# A minibinder interface on the resolvase RecU

The starting design is a 65-residue minibinder that lays its first helix across a β-sheet of the Holliday junction resolvase RecU from *Inquilinus limosus*, while a short strand pairs with the target's C-terminal loop.

Target sequence: MFEDHFTLMGKAAHVHRITDTAEVRGLNKTGFTKEQPSDFIVTENGVMYYAEVKSSSNPTSFPLSQIERGQRSAMIKQTAAGGLYFLFIHCLTKNIWFKVPAGVVLNAPKASLPWSSLNEYQWSIACKT

Starting binder sequence: SNEREVDPAALIITLYVLADRIKAGEKPELEFLNESDREYERGKAIAEAFMKEEGLSITITKENQ

Structure prediction before any mutation:
Amino acid sequence: MFEDHFTLMGKAAHVHRITDTAEVRGLNKTGFTKEQPSDFIVTENGVMYYAEVKSSSNPTSFPLSQIERGQRSAMIKQTAAGGLYFLFIHCLTKNIWFKVPAGVVLNAPKASLPWSSLNEYQWSIACKT
Amino acid sequence: SNEREVDPAALIITLYVLADRIKAGEKPELEFLNESDREYERGKAIAEAFMKEEGLSITITKENQ
Repeated sequence: MFEDHFTLMGKAAHVHRITDTAEVRGLNKTGFTKEQPSDFIVTENGVMYYAEVKSSSNPTSFPLSQIERGQRSAMIKQTAAGGLYFLFIHCLTKNIWFKVPAGVVLNAPKASLPWSSLNEYQWSIACKT
Repeated sequence: SNEREVDPAALIITLYVLADRIKAGEKPELEFLNESDREYERGKAIAEAFMKEEGLSITITKENQ
């Protein structure tokens, strides 16, 4: 919808929000919830990537337990295929956002990523509550 | 370290998140960090157009205003 506006301003981005499969198909006897690879599919300046949104109120770090097993599997598969996957992480205590390549998350040496380790990925928008 | 362009994909993703929170009863605000006045006005216009299409409104500010 709003990609036409960005095209008129000289920069094109298409952000497609992925619908939960269970919402689309309704419930069935198996109770399935097919995992989607991410919240969004994005094409930006001709480059396509998956984008997942996460948030945390942890004051020092982003806990990797926030990433579901199916999402982690999608990050691995996308990266192995040479594709792109970003996590858009909101630090609720500092009210800042990070655009983090999946490789940073997948190669994390501990069960969390210190907010200070993500400074190079900080982006220019904040959300105040 | 001064001016940089607003990332339109990041802005649109943020606006989807903010719209969800507003519909859930929250009152979030959008703040642009470290943007030139030109880029701020451009980003603000995009955010206002997005929210108008959703039937919503949001407070939009620039850091240090």

On the binder's first helix, Ile13 rests against target Phe40 and Phe88, Tyr16 covers target Val15, Arg17 and Phe40, and Asp20 forms a salt bridge with target Arg17. Binder residues 29, 31 and 33 make backbone hydrogen bonds along the target stretch from Ser124 to Lys128.

All structures and outcomes here are computed, and none has been checked by experiment. Each variant is compared with the parent, the best design up to that point. Replacements always refer to the binder, and only those said to be retained are carried forward.

## The strand and the central helix

The variant p.Glu29Lys/p.Glu31Asp/p.Leu33Pro looks, in prediction, much like its parent. All three positions lose their backbone hydrogen bonds to the target, and position 31 also loses a salt bridge to target Lys128. Proline has no amide hydrogen to donate, yet the overall effect is negligible, suggesting that this pairing is dispensable.

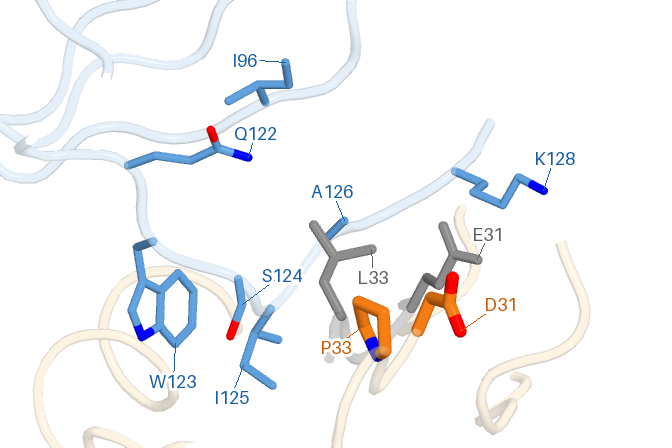
Replacements p.Leu33Pro and p.Glu31Asp beside target Ser124, Ala126 and Lys128, with old side chains in gray, new ones in orange and target residues in blue. In every panel, a dashed line is a polar contact in that particular model; the text follows the consensus of the predictions, so the two can differ.

According to the model, p.Ile13Phe probably impairs recognition severely. Isoleucine fits against target Phe40 and Phe88, whereas the variant cannot be placed reliably. The larger ring may lack room in this parent's arrangement.

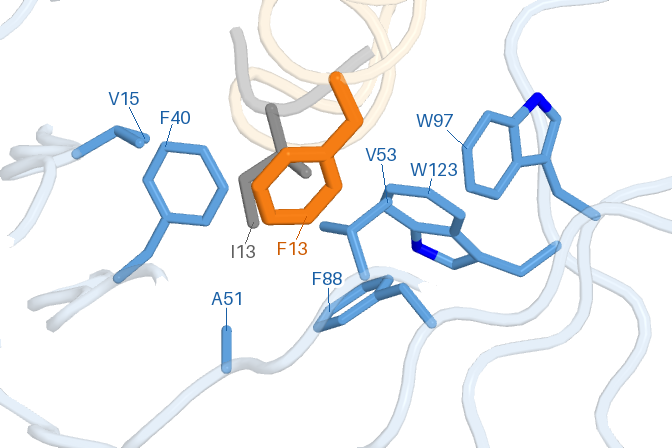
Replacement p.Ile13Phe among target Phe40, Val53 and Phe88.

For p.Pro28Arg/p.Glu29Arg/p.Glu35Lys, the predicted verdict is far worse. In the parent, Pro28 grazes target Lys128, Glu29 pairs with its backbone, and Glu35 hydrogen-bonds to target Ser124. The variant has no dependable binding mode. Added positive charge near that lysine may contribute, although the replacements cannot be separated.

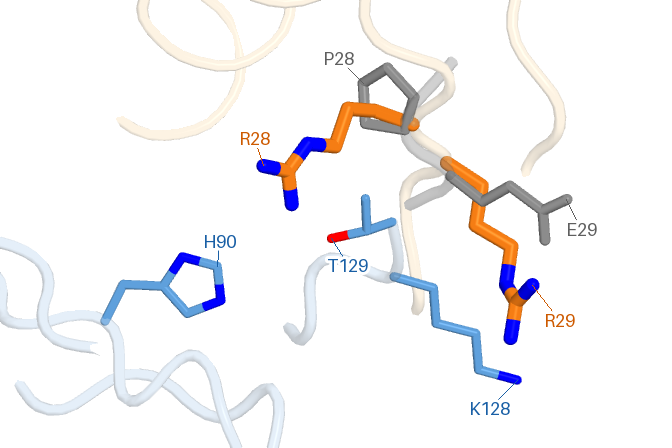
Replacements p.Glu29Arg and p.Pro28Arg, overlaid on the parent's pose, near target His90 and Lys128.

With p.Thr14Ile introduced, predicted affinity rises. Threonine only skims the target, while isoleucine packs against target Trp97, Trp123 and Ile125. Exchanging a hydroxyl for more hydrocarbon plausibly suits this nonpolar patch. Binder Arg21 also gains a hydrogen bond to target His90. The replacement is retained in the new parent.

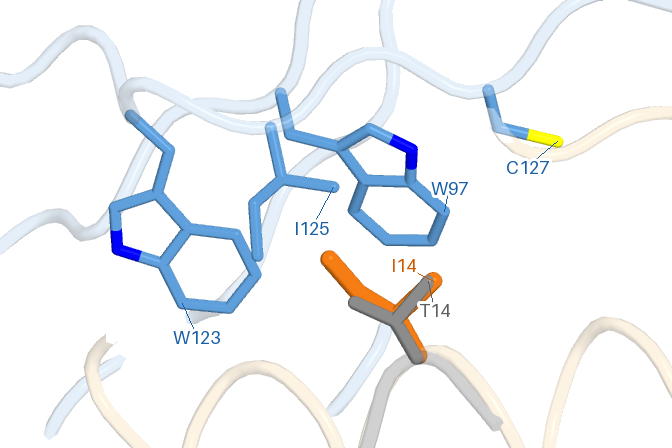
Replacement p.Thr14Ile beside target Trp97, Trp123 and Ile125.

The p.Asn34Ala variant looks like a step backward in the model. Loop residue Asn34 has no stable target contact, and alanine merely brushes target Ala126. The binder shifts, however, and its Leu11 and Ile14 lose their packing on target Ile125, so the cost is probably indirect.

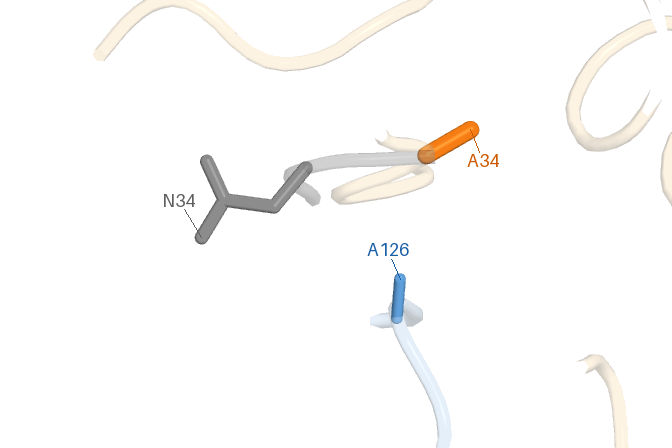
Replacement p.Asn34Ala near target Ala126, with the parent overlaid on the new pose.

## The first helix and the flanks of the strand

By the model's account, p.Ile13Leu/p.Tyr16Arg/p.Glu31Asp probably damages recognition badly, leaving no credible complex. The parent's Ile13 and Tyr16 both cover target Phe40, and an arginine at 16 could be repelled by target Arg17. Since Asp31 appears earlier in a neutral variant, the helix replacements are the likelier causes.

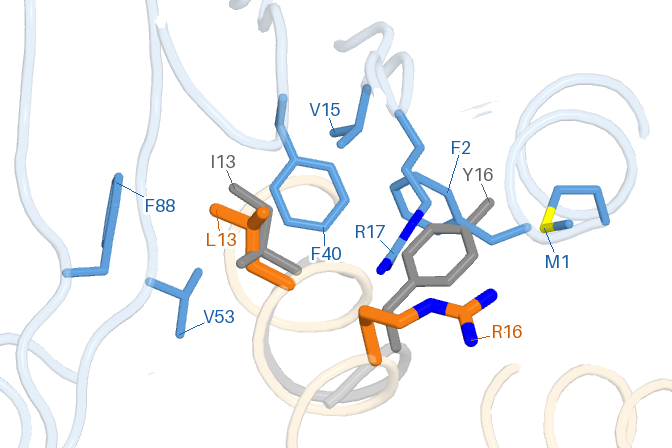
Replacements p.Ile13Leu and p.Tyr16Arg near target Arg17, Phe40 and Phe88.

The computed outcome for p.Asp20Glu/p.Leu30Pro is, in short, much worse, with no reliable pose. Glutamate keeps the charge that pairs with target Arg17 but lengthens its reach. Leu30 has little target contact, though proline might distort its strand. Either could be responsible.

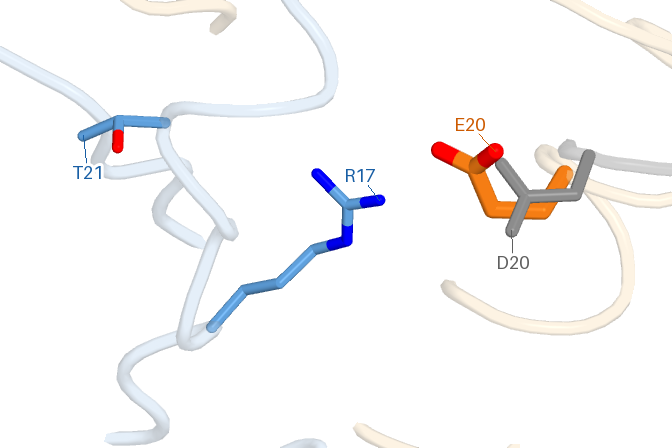
Replacement p.Asp20Glu near target Arg17 and Thr21.

On introducing p.Glu35Ser, modelled affinity holds steady. The shorter loop side chain gives up the hydrogen bond to target Ser124, which therefore seems to contribute little.

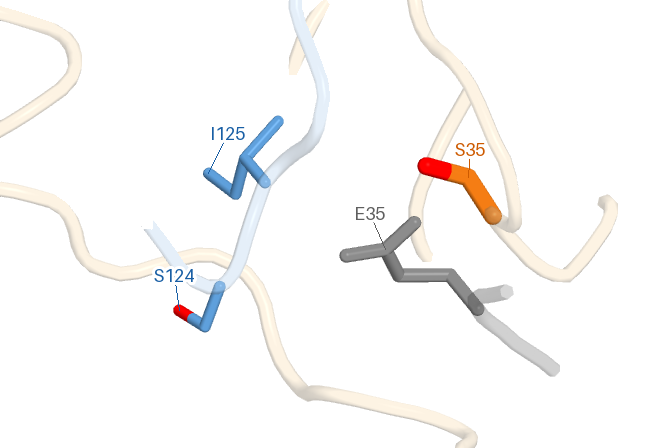
Replacement p.Glu35Ser beside target Ser124 and Ile125.

The combination p.Ile12Met/p.Ile14Tyr/p.Glu53Met appears to be a predicted setback. Met12 adds packing on target Phe6, and position 53 stays clear of the target. Tyr14 keeps target Trp97 and Ile125 but loses Trp123, and binder Arg21 loses its bond to target His90. A bulky, hydroxyl-bearing ring may fit less well than isoleucine, though its effect is not isolated.

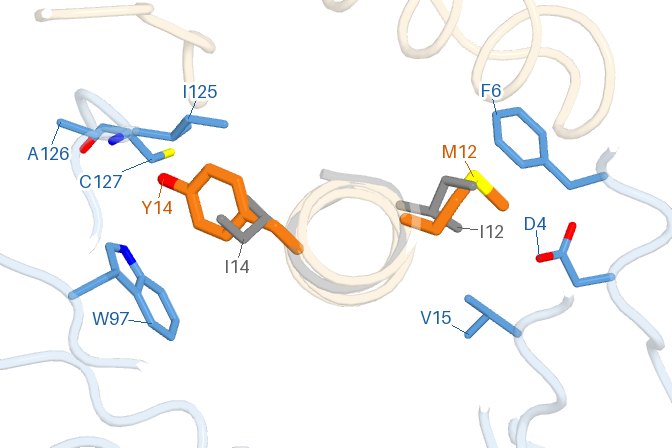
Replacements p.Ile14Tyr and p.Ile12Met near target Phe6, Val15, Trp97 and Ile125.

## Position 30 and the second helix

The model suggests that p.Leu30Ile/p.Glu39Gln probably enhances recognition. Position 30 moves its faint contact from target Ile125 and Ala126 to Cys127, while second-helix residue 39 has no lasting contact in either form, so local contacts do not explain the gain. Elsewhere, binder Ala9 gains a backbone hydrogen bond to target Glu44, and binder Tyr16 packs on target Val15. Both replacements are retained.

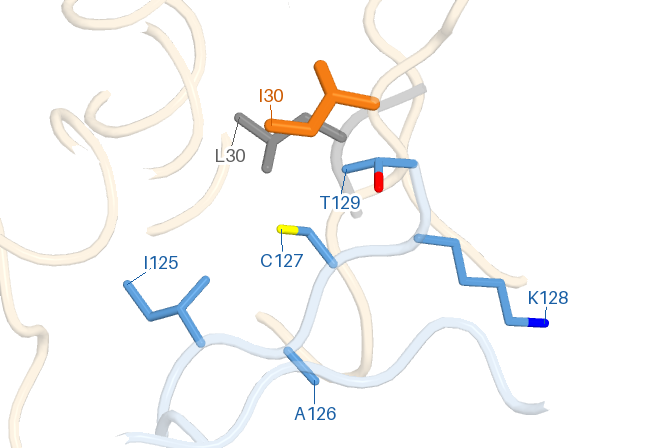
Replacement p.Leu30Ile beside target Ile125, Ala126 and Cys127.

Summed up, p.Ile30Phe/p.Arg42Met is predicted to be far worse. Phe30 packs more fully on target Cys127, but Met42, on the second helix, trades arginine's hydrogen bond to the backbone of target Met9 for nonpolar contact. Binder residues 7 to 9 also lose contacts, including the bond to target Glu44.

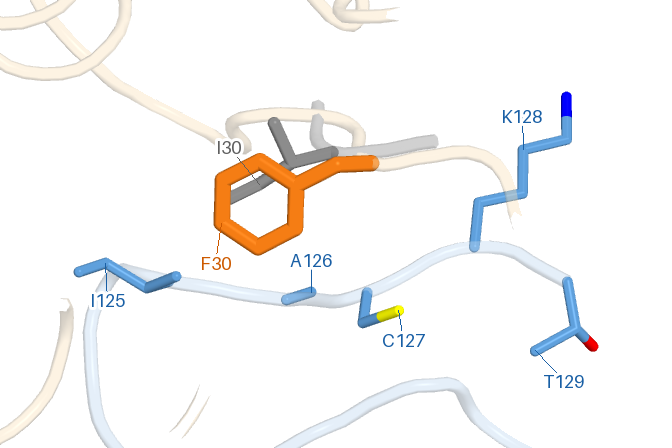
Replacement p.Ile30Phe beside target Ile125, Cys127 and Lys128.

With p.Arg42Met alone, computed affinity falls, though less steeply. Methionine packs on target Leu8 and Met9 but cannot donate arginine's hydrogen bond, which probably matters in this pose. The comparison implies that Phe30 adds to the preceding loss.

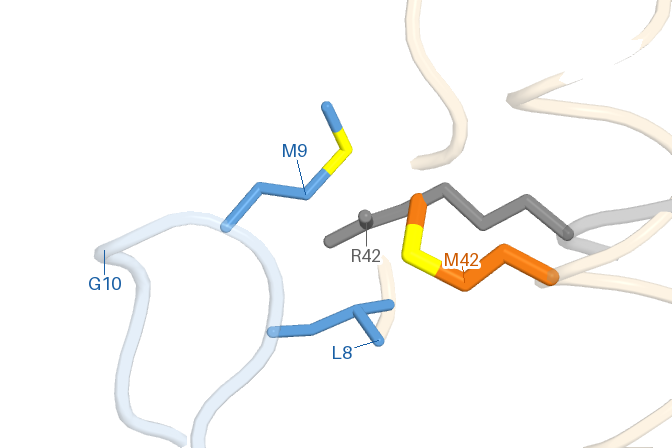
Replacement p.Arg42Met beside target Leu8, Met9 and Gly10.

## The length of the first helix

The variant p.Leu11Met/p.Asp20Gln/p.Glu35Met looks like a large step backward in prediction, and its placement is uncertain. Leu11 normally packs on target Trp123, while Glu35 only grazes target Ser124. Neutral glutamine cannot reproduce Asp20's salt bridge to target Arg17, a plausible but unproven cause.

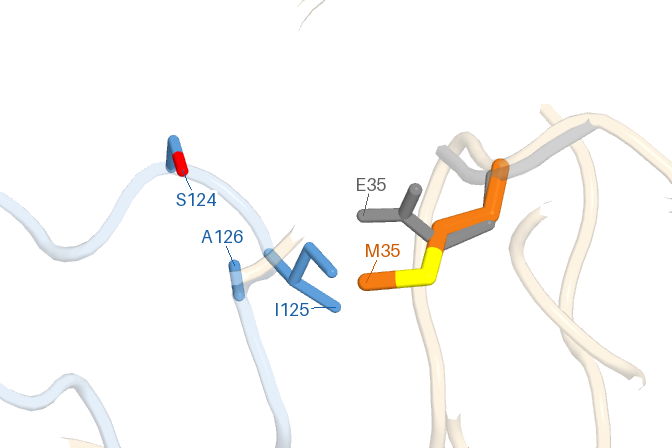
Replacement p.Glu35Met, overlaid on the parent's pose, near target Ser124, Ile125 and Ala126.

In the model, p.Leu11Arg/p.Phe50Tyr probably weakens recognition greatly. Position 11 leaves target Trp123 for Ile125, and second-helix residue 50 moves from target His5 to Phe2. Binder Val17 also loses target Trp97. A charge among nonpolar residues is likely to be costly, although the tyrosine may share responsibility.

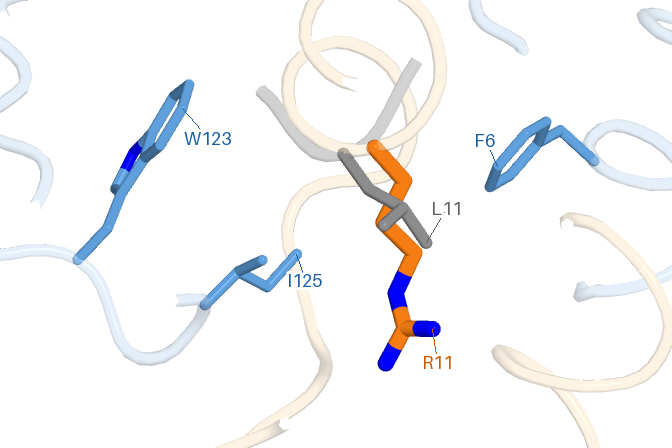
Replacement p.Leu11Arg near target Phe6, Trp123 and Ile125.

In a word, the prediction for p.Pro8Val/p.Ile30Phe/p.Asn34Ala is better. The binder shifts: position 8, early in the first helix, exchanges target Met9 for Phe6, Phe30 reaches target Trp123, and Ala34 lightly touches the target loop. Binder Asp7 gains hydrogen bonds to target Trp123 and the backbone of Ile125. Phe30 and Ala34 each appear earlier in unfavorable variants, so their value seems to depend on context, perhaps on this new pose. All three are retained.

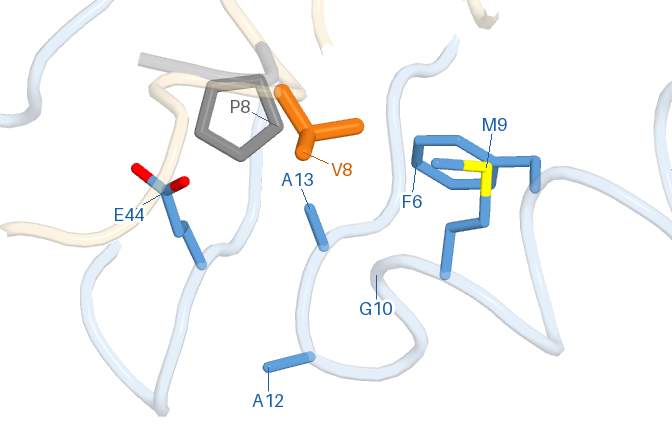
Replacement p.Pro8Val near target Phe6, Met9 and Ala13.

When p.Tyr16Asp/p.Glu35Leu is introduced, expected affinity drops sharply. Asp16 still touches target Arg17 and Phe40 and even forms a salt bridge with the arginine, while position 35 loses its packing on target Ala126. The ion pair may be poor compensation for tyrosine's broad ring, but the leucine could also contribute.

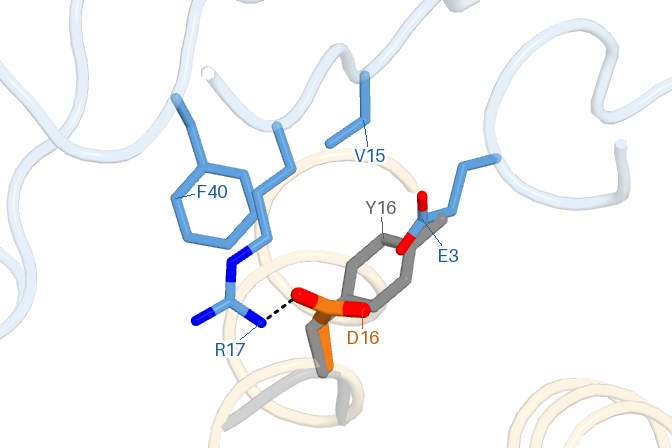
Replacement p.Tyr16Asp beside target Val15, Arg17 and Phe40.

The variant p.Ile13Phe/p.Ala49Asp looks about even with its parent in the model. Phe13 keeps target Phe40, Val42 and Phe88 and adds Val15, Tyr49, Ala51 and Val53, while second-helix residue 49 stays off the target. Binder Asp7 loses its salt bridge to target Lys99, and binder Leu11 loses target Trp123, perhaps offsetting the gain. The ring's earlier failure thus seems specific to its background. The parent is kept.

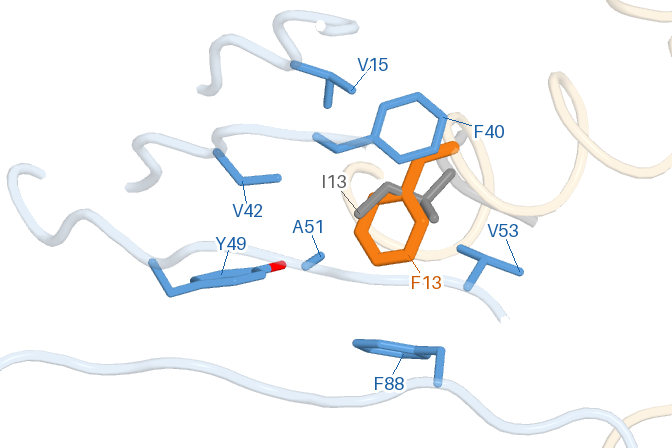
Replacement p.Ile13Phe among target Phe40, Val42, Tyr49 and Phe88.

## The interface as a whole

The best design carries p.Pro8Val/p.Thr14Ile/p.Leu30Phe/p.Asn34Ala/p.Glu39Gln. Its interface is confidently modelled, and it is predicted to bind far better than the starting design.

Final binder sequence: SNEREVDVAALIIILYVLADRIKAGEKPEFEFLAESDRQYERGKAIAEAFMKEEGLSITITKENQ

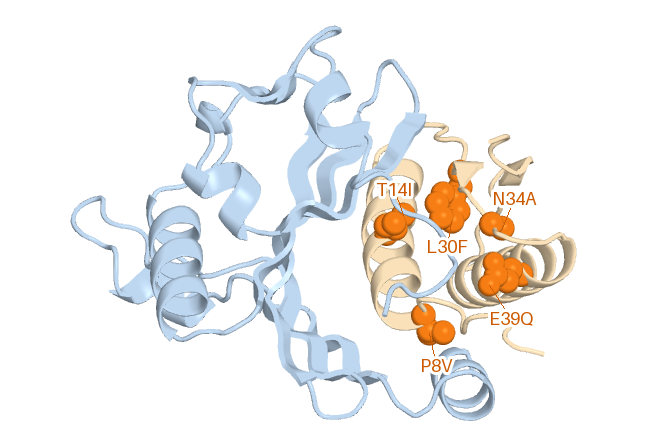
The final complex, with the target in pale blue, the binder in pale orange and side chains that differ from the start as orange spheres.

The predictions favor a nonpolar helix face over target Phe40, Phe88, Trp97, Trp123 and Ile125. On the binder, this means branched aliphatic side chains at 11, 13, 14 and 17, with the clearest evidence for Ile14. Beside target Arg17, they favor tyrosine at 16 and aspartate at 20, although both are tested only in combinations. Val8, Phe30 and Ala34 are favored as a set, in a pose where Asp7 bonds to the target loop. Arg42 is preferable to methionine where it can reach the target backbone, whereas the original strand pairing and the hydrogen bond from Glu35 appear expendable.

The same predictions argue against charge at 11 or 16, proline at 30 and tyrosine at 14, again on evidence from combined replacements. Phenylalanine at 13 is tolerated at best, and added contacts alone do not ensure stronger predicted binding.